Nanobody mutants against the ribonuclease P protein component

The target is the ribonuclease P protein component from Negativicutes.

Target sequence: MVKRFTLPKCGRLCQTKSFQAVYRSGKSYTNKLLVLYVLPNRSGKRRIGFAAGKRLGPAVVRNRLKRLLREAYRLHQGEILNGVDLVLVARQPLVKAGQAQTTKAFLEICSKAKLMAEKL

Starting nanobody, numbered sequentially along the chain: QVQLQESGGGLVQAGGSLTLSCAVSGLTSIIKATGWFRQAPGKEREFVAAIGRRDGYTYYTDSVKGRFTISRDNAKNTVFLQMNSLKPEDTAVYYCAARVIDDDLGVRFPNLYEYWGQGTQVTVSS

Co-folded model of the target and the binder:
């Protein structure tokens, strides 16, 4: 969970060192739309970063992609296990996807990574 | 499967130049990016440069920007690393690697590359 008015909410995971740790040591999972990197942590909490690489397009495109990813996570974050640092990355086909497709892909990749909490 | 073979390594004096080549063979159509990594004795393997197979987009680690140039010849399935203004700290075994995922943020990380060459030694004397 991320709070808007505290010290940088995503900033520690968005910092170069935090991103590098997840990429360097984490396990990757892929589907058509997304890549998810997962690194277990010692805090017992969950942190997540959202990324869209420069070759996906200009800033307006990349910001839209990050919003799609962030919204999928925001709506379903209570369904995801803690104790992990995550980086969720847009792949090229996400450029033409909407929110529903993004959310479905997010839940599918989390299931693939065995991050889903028991369904209610 | 994909196979990678490096060549062009050797001994060179500081300030000199070398060109490394990476021949890529096999099922090359699955390759999304090719990169160079290096490993000095006692150190972790580190990212040097990468190039996208289709779009030719290039990536460099900061310590080699302006000195090294990665390029490709897709018709010959070969990737090149031109190394200029070499320094003793560039001494390492250089590895060519290829990946099948198009996430450009992951190009810097060796554990995200599926195929690796055997490496070629570059030694820069002072």

All structures and effects described here are computed predictions, and none has been confirmed by experiment.

The first mutant combines D102H and N111Y in CDR3 of the starting nanobody, the initial template. D102 forms a salt bridge with target R91 and a backbone hydrogen bond to R55, while N111 hydrogen-bonds to the backbone of target Y23 and R24. Predicted binding is far weaker, with no reliable placement of the nanobody. Losing the acid or crowding the helix backbone with a tyrosine could each be responsible.

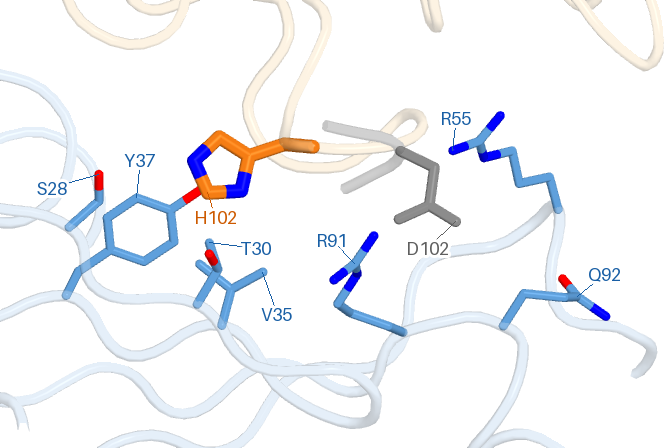
D102H laid onto the template's pose near target R55 and R91, with the old side chain gray, the new one orange and target residues blue. Each close-up shows one of several predicted models, with close polar atoms joined by dashes; the description keeps to bonds found in a majority of the models.

D104G removes a CDR3 side chain that rests against target G53 and R55 and hydrogen-bonds to the backbone of K54. The mutation is computed to be highly unfavorable, and the binding mode becomes uncertain. Glycine probably gives up both a polar anchor and a negative charge beside two basic residues.

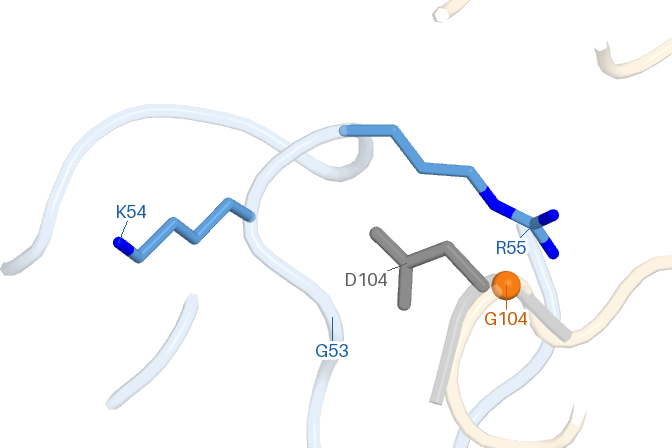
D104G beside target G53, K54 and R55.

D104E lengthens the same side chain, which lies along target G53 to R55, by one carbon. Predicted affinity increases, and this mutant becomes the template. E104 keeps the old contacts and adds a salt bridge and a hydrogen bond to target R55, the latter to its backbone, so the extra reach seems to suit this basic stretch. In CDR2, Y57 now packs against R55 and Y59 hydrogen-bonds to it, while N111 gains packing with target R24.

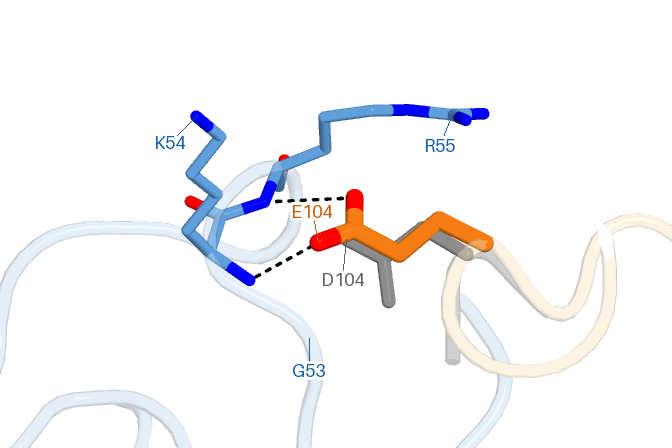
D104E with target G53, K54 and R55.

I101F and F109W enlarge two hydrophobic CDR3 residues. I101 touches target T30 and V35, and F109 lies against the helix at Y23 and R24. The pair is predicted to destabilize the complex severely, and no dependable pose emerges. One or both sites may lack room for a larger group.

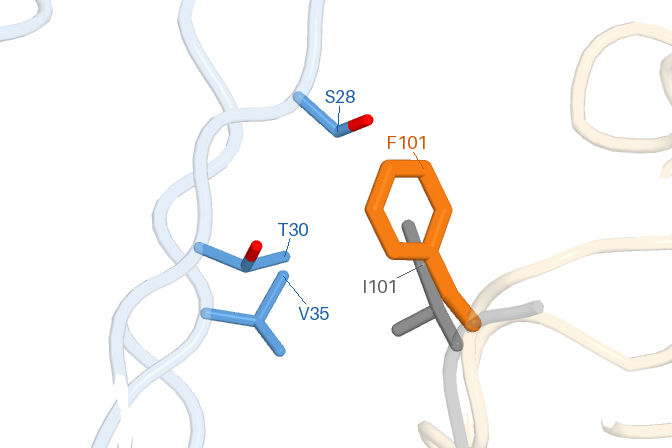
I101F near target S28, T30 and V35.

The next mutant carries D102E, G106Q, F109Y and N111S. In the template, D102 pairs with target R91, G106 grazes Y23, and F109 and N111 both contact Y23 and R24. It is far inferior by the score and cannot be placed with confidence. Serine may be too short for the hydrogen bonds of N111, or glutamine too large at 106, but four simultaneous mutations leave the cause open.

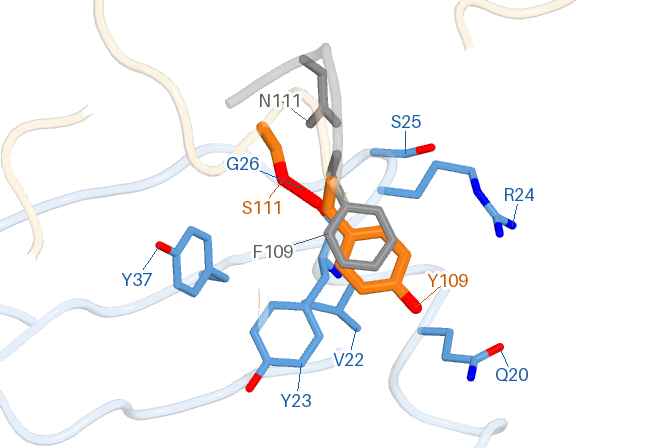
N111S and F109Y near target Q20, Y23 and R24.

L112Y replaces a CDR3 leucine nestled against target Y23 and Y37. Predicted affinity decreases sharply, leaving the pose in doubt. A rigid ring with a hydroxyl probably fits between these tyrosines less well than a branched aliphatic side chain.

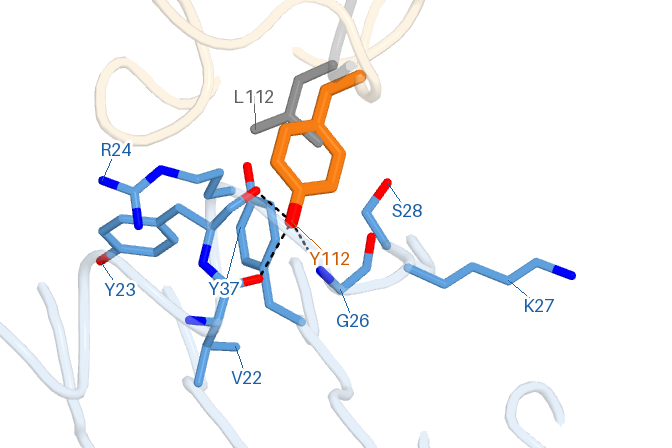
L112Y with target Y23, S28 and Y37.

Y59N and F109V shrink two aromatic residues, the first hydrogen-bonded to target R55 and the second resting on Y23 and R24. Together they are computed to be strongly unfavorable, with no trustworthy model of the complex. Both replacements may fall short of their partners, though neither is tested alone.

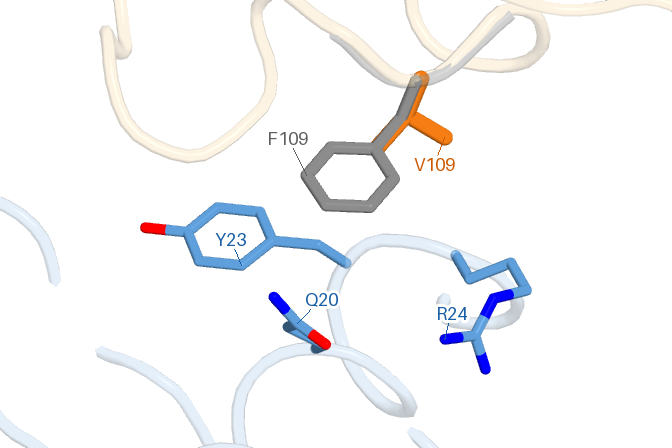
F109V laid onto the template's pose beside target Q20, Y23 and R24.

Y59E, L105S, G106M and N111D are introduced together. Y59 bonds to target R55, L105 packs against Y23 and A51, G106 just reaches Y23, and N111 bonds to the backbone of Y23 and R24. Predicted binding is much weaker, and the pose is unresolved. Serine removes hydrophobic surface, and aspartate cannot donate hydrogen bonds to backbone carbonyls as asparagine can. Either could contribute, and adding acids to face a basic target is evidently not enough.

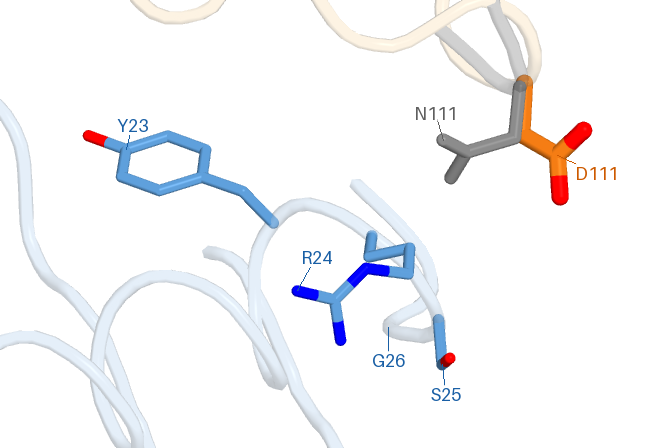
N111D laid onto the template's pose near target Y23, R24 and S25.

D102Q swaps the acid that pairs with target R91 for a longer, neutral amide. This mutation alone is predicted to destabilize the complex greatly, and the model loses confidence in the pose. The salt bridge is the likely loss. Length may matter too, since the mutant containing D102E also fares badly, albeit with other mutations present.

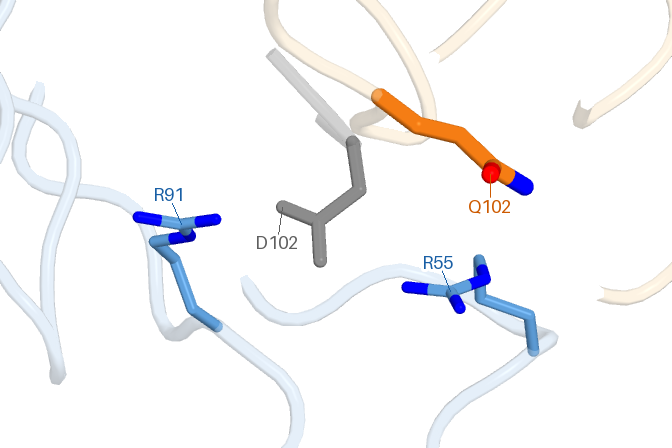
D102Q with target R55 and R91.

G106A adds a methyl where glycine skims target Y23, and F109Y adds a hydroxyl to the ring lying on Y23 and R24. The mutant is superior by the score and becomes the template, retaining E104. A106 now packs against Y23 and Y109 keeps the contacts of phenylalanine, although Y59 loses its hydrogen bond to target R55 and L105 no longer packs against Y23. The methyl may fill a small gap, but the credit cannot be divided. F109Y is tolerated here, so it is unlikely to explain by itself the earlier setback that included it.

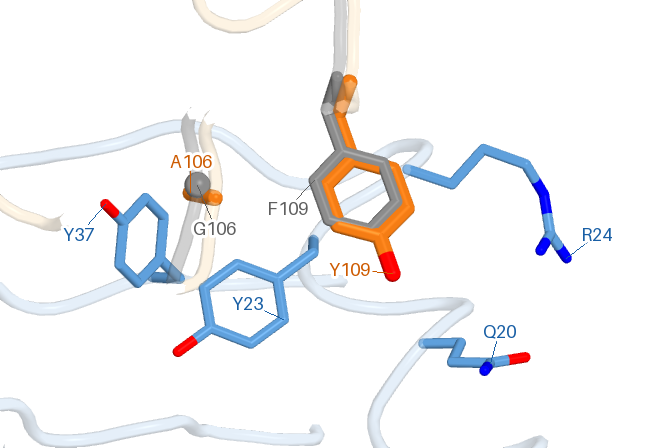
F109Y and G106A beside target Q20, Y23 and R24.

L105F puts a ring in place of the CDR3 leucine touching target A51 and G53. Predicted affinity is essentially unchanged, so the template keeps leucine. F105 additionally reaches target Y23, A52 and V89. The site evidently has room, but the wider contact does not explain the lack of a gain.

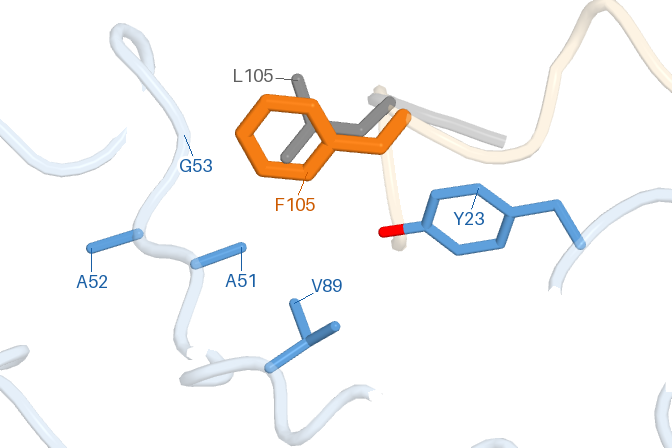
L105F with target Y23, A51, A52, G53 and V89.

I101K brings a positive charge to a position that packs against target V35. It is computed to be very unfavorable, and no convincing pose is found. Lysine is probably a poor partner for a hydrophobic strand residue on an already basic protein. Together with the mutant containing I101F, this suggests a preference for a compact aliphatic group.

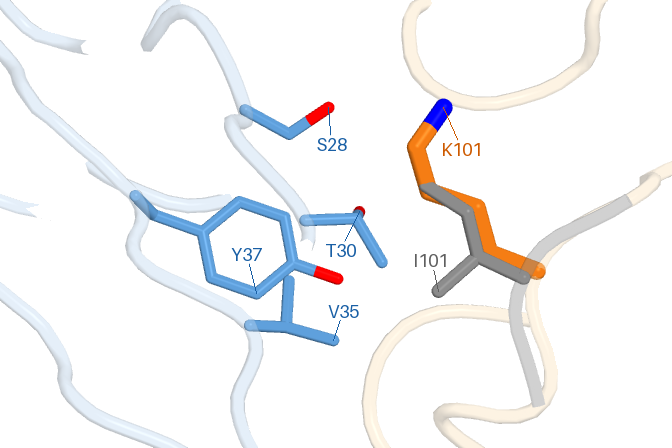
I101K near target T30, V35 and Y37.

Y109S removes the ring that covers target Y23 and R24. Predicted binding becomes far weaker, and the nanobody's position is uncertain. Serine keeps a hydroxyl but offers little surface, so the ring appears to be what matters, in line with the mutant containing F109V.

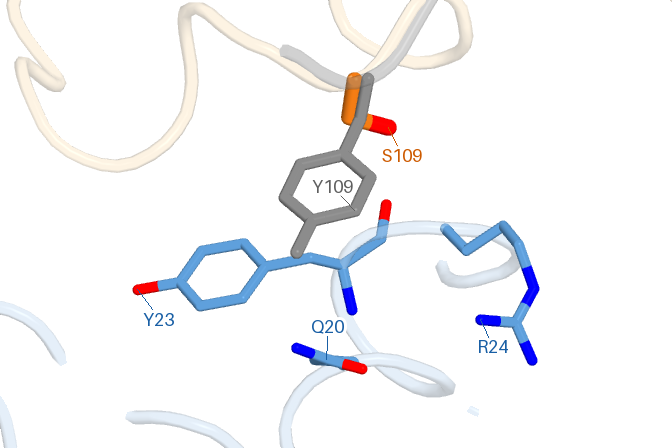
Y109S laid onto the template's pose next to target Q20, Y23 and R24.

Another mutant combines G52F and R54S in CDR2 with R99I and L105F in CDR3. G52 has no consistent target contact, R54 brushes target R55 and Q92, R99 hydrogen-bonds to Y37, and L105 touches A51 and G53. Predicted affinity increases greatly, and all four mutations enter the template. F52 packs against target R55, S54 only grazes it, I99 makes no lasting contact, and F105 spans Y23 and A51 to G53. Nanobody D103 gains a hydrogen bond to Y23 and D102 packs against R91, while D55 loses its packing with R55 and K32 comes close to the similarly charged R91.

Removing two arginines plausibly eases repulsion from the basic target, and F52 adds a surface for R55 to lie on. Because L105F alone is neutral, the gain probably comes from the other mutations or from the combination.

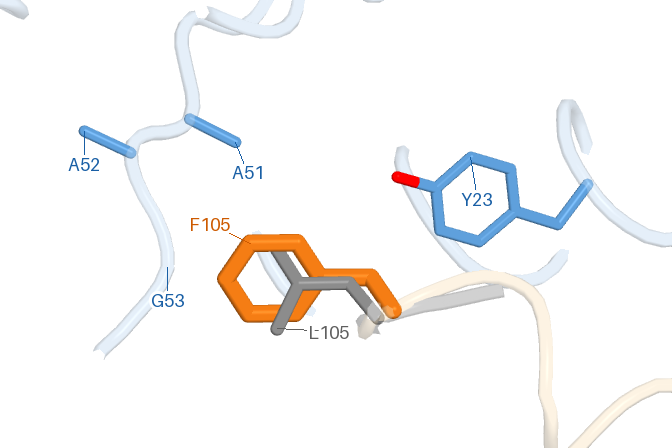
L105F against target Y23, A51, A52 and G53.

L112F replaces the leucine contacting target Y23 and Y37 with phenylalanine. The mutant is inferior by the score, and the template stays as it is. F112 touches the same two tyrosines, so the contacts do not explain the drop. Since L112Y is also unfavorable, the site may suit leucine's shape better than a flat ring.

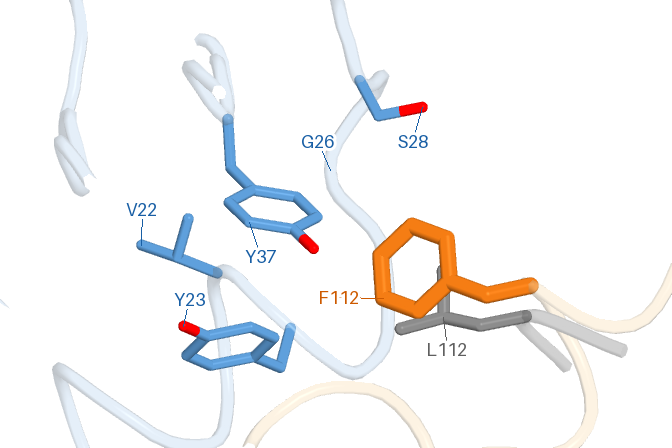
L112F with target Y23, S28 and Y37.

The best design overall carries G52F, R54S, R99I, D104E, L105F, G106A and F109Y. Its predicted binding is far stronger than that of the starting nanobody, and its interface is modelled with confidence.

Final sequence: QVQLQESGGGLVQAGGSLTLSCAVSGLTSIIKATGWFRQAPGKEREFVAAIFRSDGYTYYTDSVKGRFTISRDNAKNTVFLQMNSLKPEDTAVYYCAAIVIDDEFAVRYPNLYEYWGQGTQVTVSS

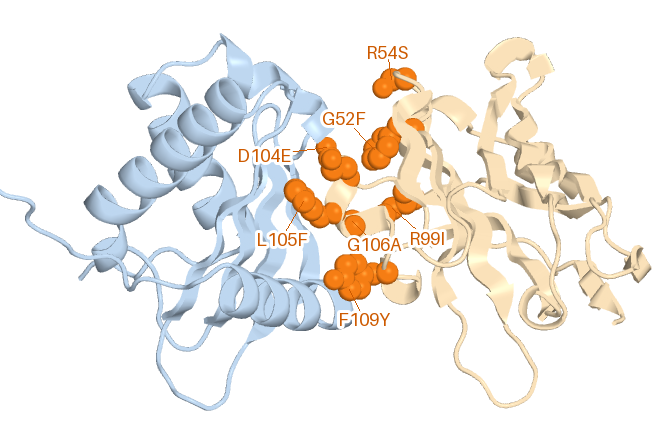
The final complex, with the target pale blue, the nanobody pale orange and side chains that differ from the start as orange spheres.

The predictions favor a binder that meets target K54, R55 and R91 with well-placed acids. In the final design, D102 forms salt bridges with R55 and R91, D55 pairs with R55, and E104 hydrogen-bonds to the backbone of K54 and R55. The CDR2 aromatics F52, Y57 and Y59 pack around those two residues. Along the target's helix and strands, the favored set is isoleucine at 101 against V35, D103 bonding to Y23 and Y37, leucine or phenylalanine at 105, a small residue at 106, tyrosine or phenylalanine at 109, asparagine at 111 and leucine at 112.

The predictions argue against neutralizing 102, removing the side chain at 104, placing lysine at 101, losing the ring at 109 or putting one at 112. Arginines at 54 and 99 also seem best avoided, though that evidence comes only from a combined mutant.